# Minibinder variants against a Treponema FHA domain-containing protein

The target is an FHA domain-containing protein from Treponema, possibly a single domain of it.

Target sequence: MKCKYCGKDVRPVGPNLESDDNGYNCPASVSKKHAIIPDGSHCIHCGRETKILGDRVVTSYGIRCSASPSGRHAIQ

Starting minibinder sequence: GPPFILKERAYILVLEVVRGRGINAYVNGRMVLFIQPDDDLDEATEVVAYLIRKRVPAPLDERELRRLVRRYVRRAKRAHKNQ

Predicted structure:
């Protein structure tokens, strides 16, 4: 999966997305955090596979997403 | 401490309290959710109940399922808080 800000390959590492070059820091992002190009199946903030329960997006890692500015997982 | 086990005819919910971290939820032996200590009790109940329902082929009494899940999640959250 690729970061939509810096274009680097990113992967989930703990609660965050990380690239090999800069870890969790995304120099191209205003928030300095990576986010993936949406693929419909992974949280754009943490990269974990999602389950959609009505209007709620969760992962097995939790209901909330600390990498997200809203504190919530998102697929877009 | 020992896990909290809700054993029903159609499913088994195990809540494992992990000191300093939160609660691992297993349904029929499979890890389905990590519950954070400060998650809202009613929201955690809804998610766990939904995850149980998705994994159980038999119809379940939704009110009873939510009542039991809520009781056990609350006990696990309290036990985590008291560690």

All structures and binding effects here are computed predictions, and none is measured.

## The binder's loop, strand 4 and helix 1

Variant 1 makes two edits to the starting binder, Gln36Glu and Arg55Asn. Gln36, in a loop, hydrogen-bonds to target Arg64, and Arg55, on helix 1, grazes target Lys51. Flag on this pair: possible affinity gain, as computed. Glu36 forms a salt bridge with target Arg64, while Asn55 has no lasting contact. Removing a positive charge near target Lys51 may help, but neither edit can be credited alone. Both are kept in the template, the best design so far, on which each new variant is built.

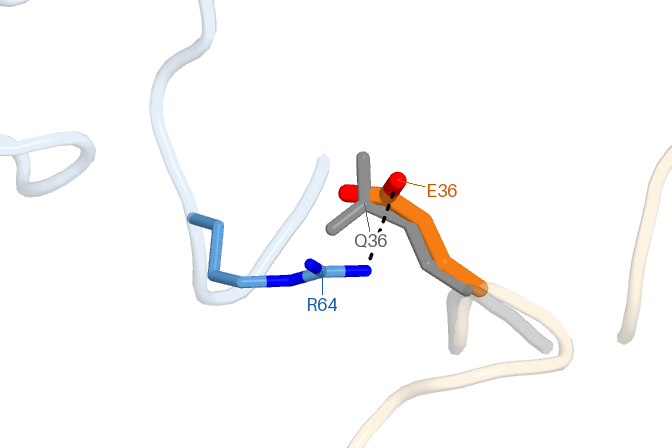
Gln36Glu beside target Arg64, with the old side chain gray, the new one orange and the target's residues blue. Only one of the repeated predictions is pictured each time, with dashes for its possible hydrogen bonds; the text counts only contacts that most of the models share.

Variant 2 combines Leu33Phe and Tyr50Leu. Leu33, on strand 4, rests against target Gly62 and Ile63. Tyr50, on helix 1, meets target Leu53 and hydrogen-bonds to the backbone of target Ile52. What the pair produces is weaker predicted binding. Phe33 also reaches target Val58, and Leu50 keeps the packing without the hydrogen bond. Binder Leu51 shifts from target Lys51 to Leu53, which binder Val47 releases. The larger ring may disturb the fit, though the edits are confounded. Neither is kept.

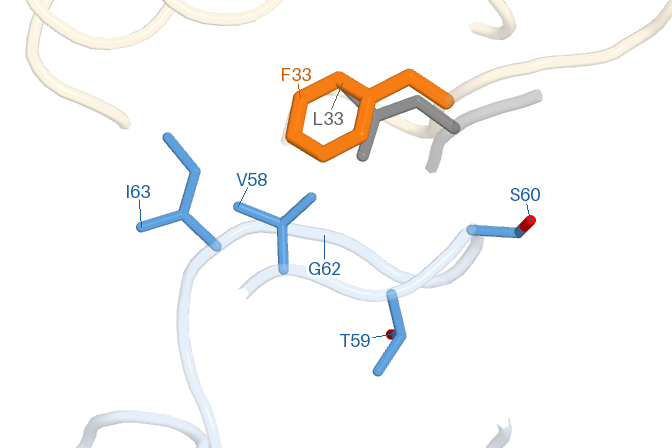
Leu33Phe with target Val58, Thr59, Ser60, Gly62 and Ile63.

Variant 3, Glu36Lys, reverses the charge of a loop residue paired with target Arg64. With Glu36Lys in place, the modelled binder appears to match the template, which stays as it is. Lys36 hydrogen-bonds to the backbone of target Arg64, so a salt bridge from this position seems dispensable.

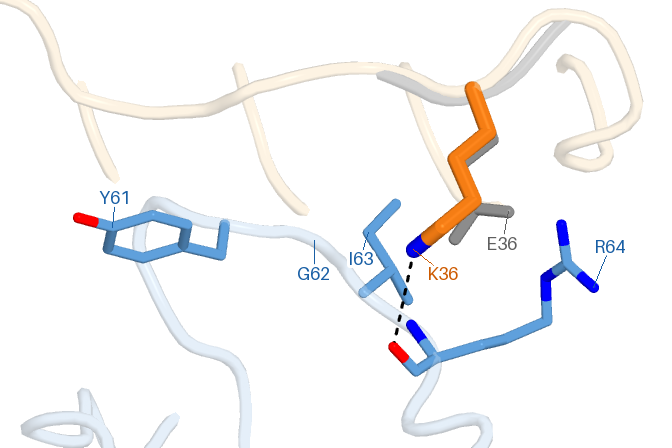
Glu36Lys with target Tyr61, Gly62, Ile63 and Arg64.

Variant 4 carries Phe34Leu and Asn55Gln. Phe34, on strand 4, lies against target Tyr61 and shares a backbone-to-backbone hydrogen bond with target Ser60. Asn55 has no regular partner. Where these edits are made, predicted affinity falls steeply, and both are dropped. No reliable bound structure emerges. A plausible cause is that leucine cannot replace an aromatic ring against the tyrosine, but this variant does not isolate that edit.

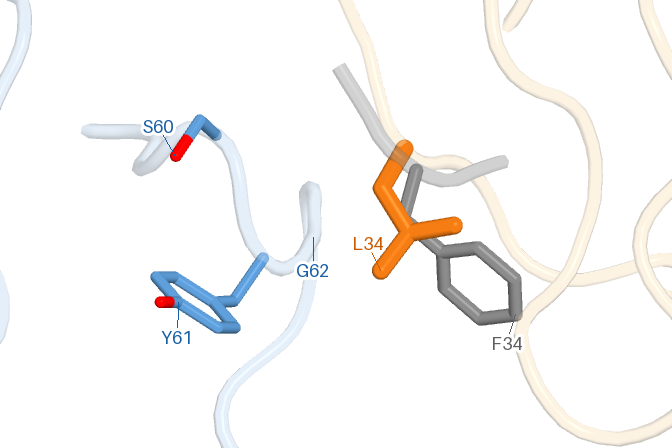
Phe34Leu laid onto the earlier design's pose, with target Ser60, Tyr61 and Gly62.

## Helix 1 along target Leu53 and Arg56

Variant 5 is Glu43Leu. Glu43, on helix 1, sits against target Arg56 and Ile63 and forms salt bridges with target Arg56 and Arg72. The modelled interaction loses strength against the template, so Glu43 stays. The binder docks differently, with Leu43 against target Leu53. Leucine cannot pair with arginine, which suggests that the carboxylate helps set the binder's orientation.

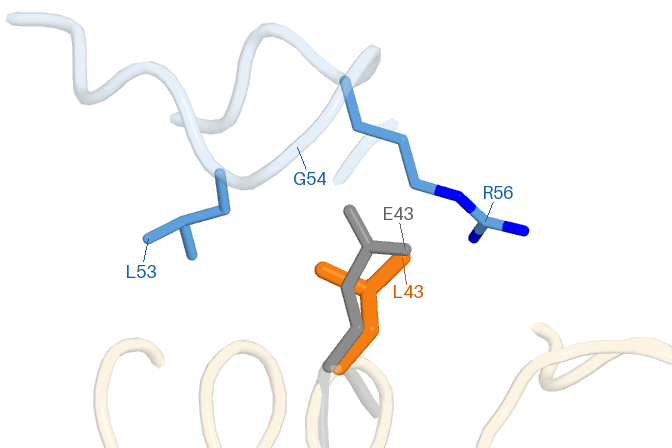
Glu43Leu with target Leu53, Gly54 and Arg56, the old binder laid onto the new pose.

Variant 6, Arg53Ile, changes a helix 1 residue that makes no sustained contact with the target. Flag on Arg53Ile: possible gain in predicted affinity. Ile53 does not engage the target either. Elsewhere, binder Val32 gains a backbone hydrogen bond to target Lys51, and binder Leu51 takes over from binder Val47 against target Leu53. The effect is presumably indirect, perhaps a small change in how the helix settles. Ile53 joins the template.

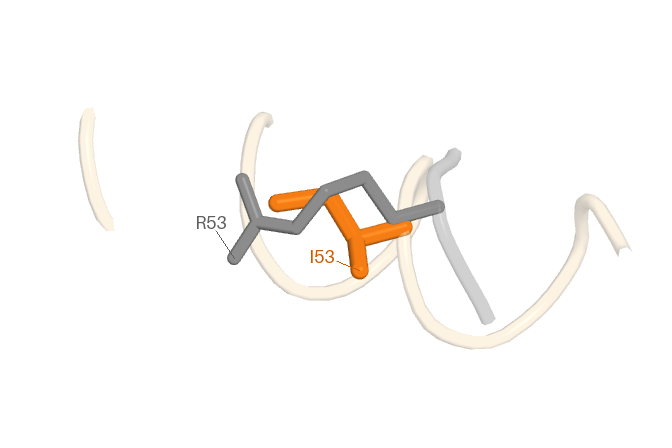
Arg53Ile on the binder, with no target residue close enough to draw.

Variant 7, Glu46Asp, shortens an acidic helix residue that only brushes target Arg56. What Glu46Asp produces is essentially unaltered predicted binding, and Glu46 remains. Asp46 does form a salt bridge with target Arg56. Ion pairs must repay the cost of shedding water, which may be why this one adds so little.

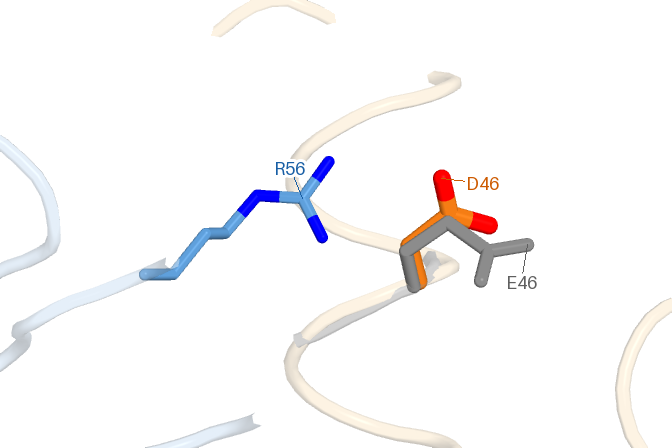
Glu46Asp beside target Arg56.

Variant 8, Tyr50Gln, replaces the ring lying against target Leu53 with a flexible amide. With Tyr50Gln in place, the binder is predicted to outbind the template. Gln50 lies against the same leucine, so the contacts do not explain the gain, although they suggest that a ring is unnecessary here. Gln50 is carried forward.

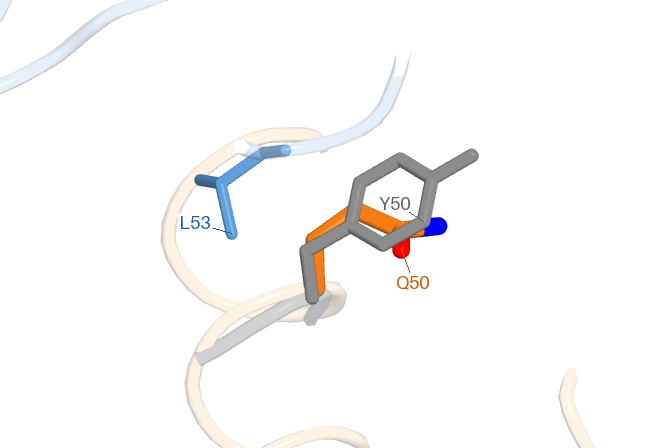
Tyr50Gln beside target Leu53.

Variant 9 pairs Glu43Ile with Lys54Thr. Glu43 bridges target Arg56 and Arg72 beside Ile63, while Lys54, further along the helix, skims target Ile52 and Leu53. Where these edits are made, computed affinity slips, and neither is kept. Ile43 retains only target Ile63, and Thr54 just reaches target Leu53. Binder Val32 loses its hydrogen bond to target Lys51, and binder Val47 leaves target Arg56. The missing salt bridges are a likely contributor, in line with Glu43Leu, but Thr54 may share the blame.

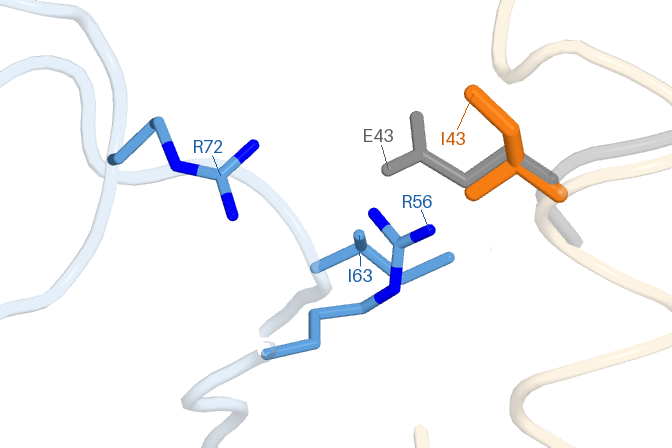
Glu43Ile with target Arg56, Ile63 and Arg72.

Variant 10 makes Ile53Lys and Asn55Gln, at helix positions with no steady hold on the target. The predicted interaction keeps about the strength of the template, which is retained. Neither new side chain finds a partner, though binder Lys54 now leans on target Leu53. A positive charge returns to binder position 53 without evident cost, so charge removal alone is a doubtful explanation for the Arg53Ile result.

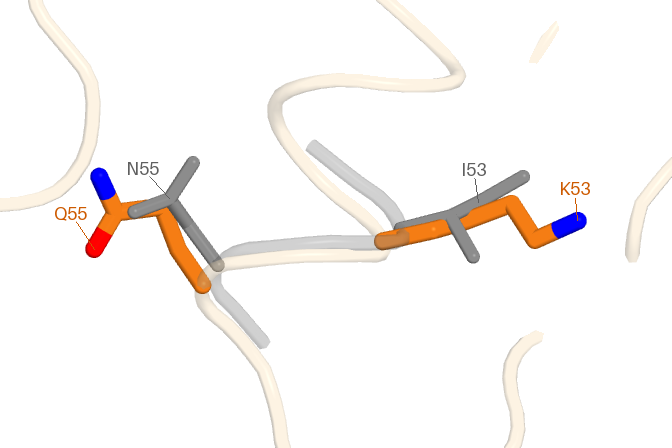
Ile53Lys and Asn55Gln on the binder, with no target residue near enough to draw.

## Around the target loop from Ser60 to Arg64

Variant 11 applies Glu36Lys to the current template, where Glu36 still pairs with target Arg64. Flag on Glu36Lys: possible no-op for predicted affinity. Lysine again trades the salt bridge for a hydrogen bond to that arginine's backbone, which may compensate. Glu36 stays.

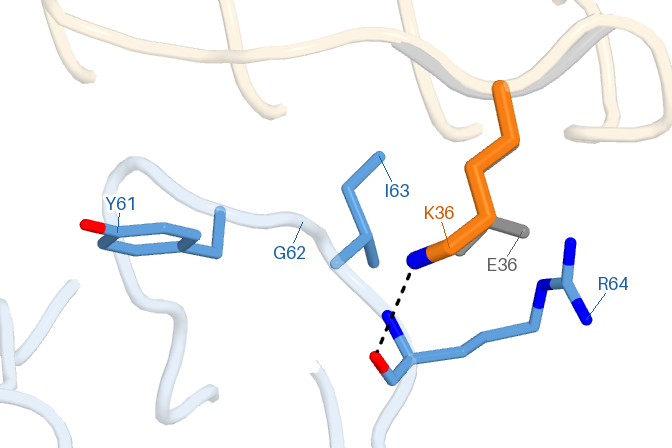
Glu36Lys near target Tyr61, Gly62, Ile63 and Arg64.

Variant 12, Met31Arg, alters a strand 4 residue in faint contact with target Lys51 and Ser60. What Met31Arg produces is much the same computed binding, and it is not adopted. Arg31 hydrogen-bonds to the backbone of target Ser60, while binder Val32 loses its bond to target Lys51. These changes may cancel, or both may matter little.

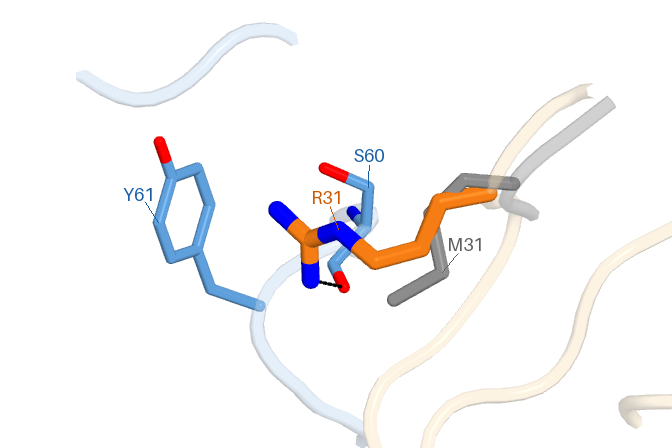
Met31Arg with target Ser60 and Tyr61.

Variant 13 combines Glu43His and Ala44Leu. Glu43 holds target Arg56 and Arg72 and rests on target Ile63, which Ala44 only just reaches. With both edits in place, the binder is predicted to underperform the template by a wide margin, and both are discarded. Its placement is too uncertain to read contacts from. Histidine lacks the negative charge that suits the arginines, and leucine may crowd target Ile63. Either could be responsible.

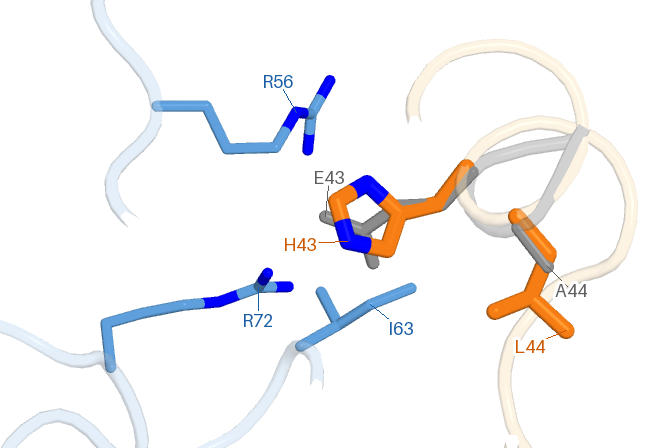
Glu43His and Ala44Leu laid onto the earlier design's pose, with target Arg56, Ile63 and Arg72.

Variant 14 makes Leu33Phe alone, where the leucine sits against target Gly62 and Ile63. With this edit, predicted affinity drops sharply, so Leu33 stays. Phe33 keeps those partners and adds target Val58, and no lost contact accounts for the result. The rigid ring probably fits this spot less comfortably than leucine, despite touching more of the target.

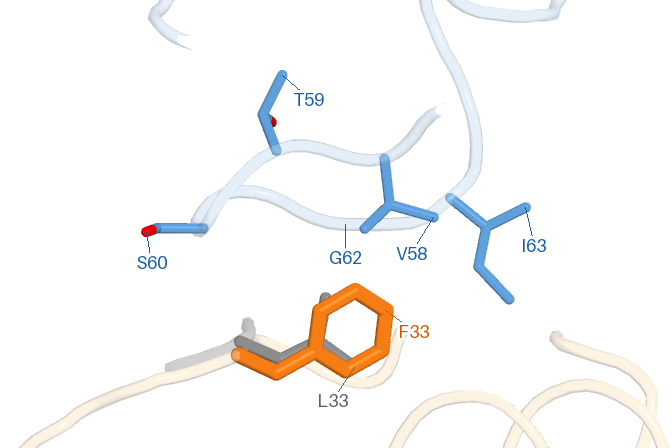
Leu33Phe among target Val58, Thr59, Ser60, Gly62 and Ile63.

Variant 15, Glu36Arg, swaps the glutamate paired with target Arg64 for an arginine. The modelled interaction roughly keeps the strength of the template, which is unchanged. Arg36 lies against target Arg64 and hydrogen-bonds to its backbone, perhaps offsetting the repulsion between like charges. As with lysine, this loop position seems to tolerate charge reversal.

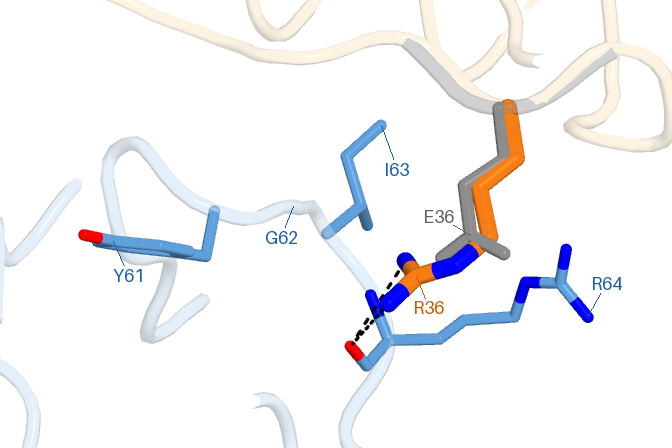
Glu36Arg with target Tyr61, Gly62, Ile63 and Arg64.

## The nonpolar face of helix 1

Variant 16 is Leu51Gln, at a helix residue that rests on target Leu53. Flag on Leu51Gln: possible affinity loss, predicted to be large. Gln51 still meets that leucine, but binder Val32 loses its bond to target Lys51 and binder Val47 parts from target Arg56. A polar amide likely suits this nonpolar contact poorly and unsettles its surroundings, even though glutamine serves well at binder position 50. Leu51 stays.

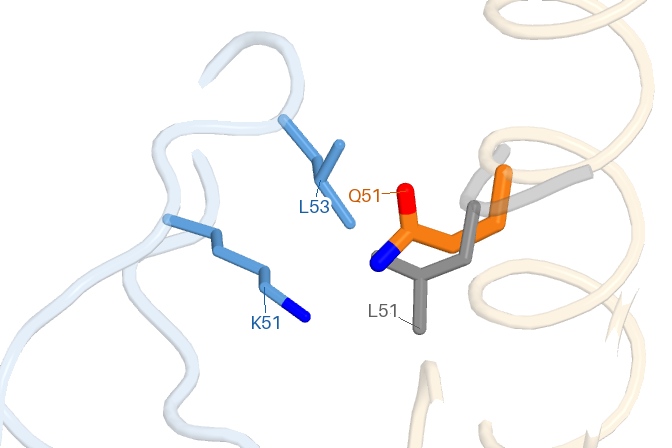
Leu51Gln with target Lys51 and Leu53.

Variant 17, Val47Tyr, changes a helix residue nestled against target Arg56, Val58 and Ile63. The predicted interaction loses a great deal of strength against the template, so Val47 stays. No dependable binding arrangement is found. Tyrosine is probably too bulky for the space that valine fills.

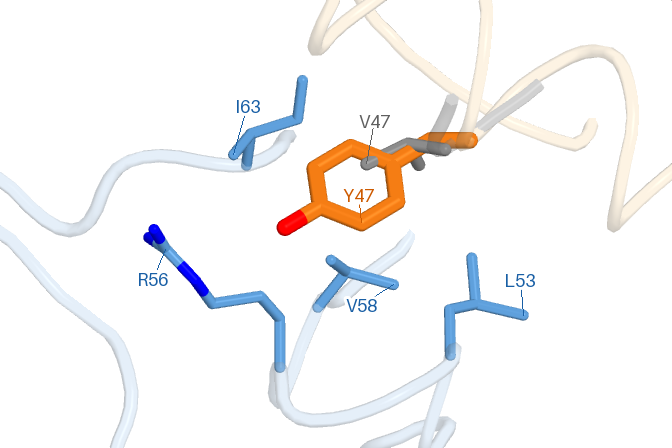
Val47Tyr with target Leu53, Arg56, Val58 and Ile63.

## The whole interface

The best design overall is variant 8, carrying Gln36Glu, Tyr50Gln, Arg53Ile and Arg55Asn. It is predicted to bind far better than the start, and its interface is modelled with confidence.

Final sequence: GPPFILKERAYILVLEVVRGRGINAYVNGRMVLFIEPDDDLDEATEVVAQLIIKNVPAPLDERELRRLVRRYVRRAKRAHKNQ

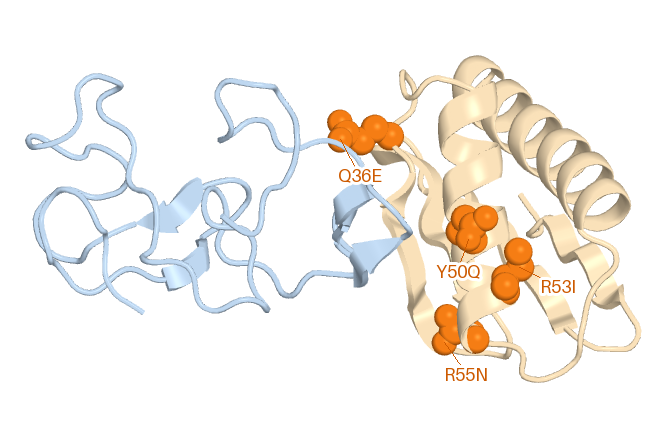
The final complex, with the target pale blue, the binder pale orange and the side chains that differ from the start as orange spheres.

On binder helix 1, the predictions favor glutamate at 43 to pair with target Arg56 and Arg72, a compact nonpolar valine at 47 against target Arg56, Val58 and Ile63, and leucine at 51 against target Leu53. They also prefer glutamine to tyrosine at binder position 50 and isoleucine to arginine at 53, for reasons the contacts leave open.

On binder strand 4, they favor leucine at 33 against target Gly62 and Ile63. They probably favor phenylalanine at 34 as well, with its ring on target Tyr61 and its backbone bonded to target Ser60. In the binder's loop, Glu36, Asp38 and Asp39 pair with target Arg64. Position 36 accepts long side chains of either charge, while the aspartates are untested.

The predictions argue against bulky rings at binder positions 33 and 47, a polar amide at 51, and loss of the acid at 43. New polar contacts from binder positions 31 and 46 bring no clear predicted benefit.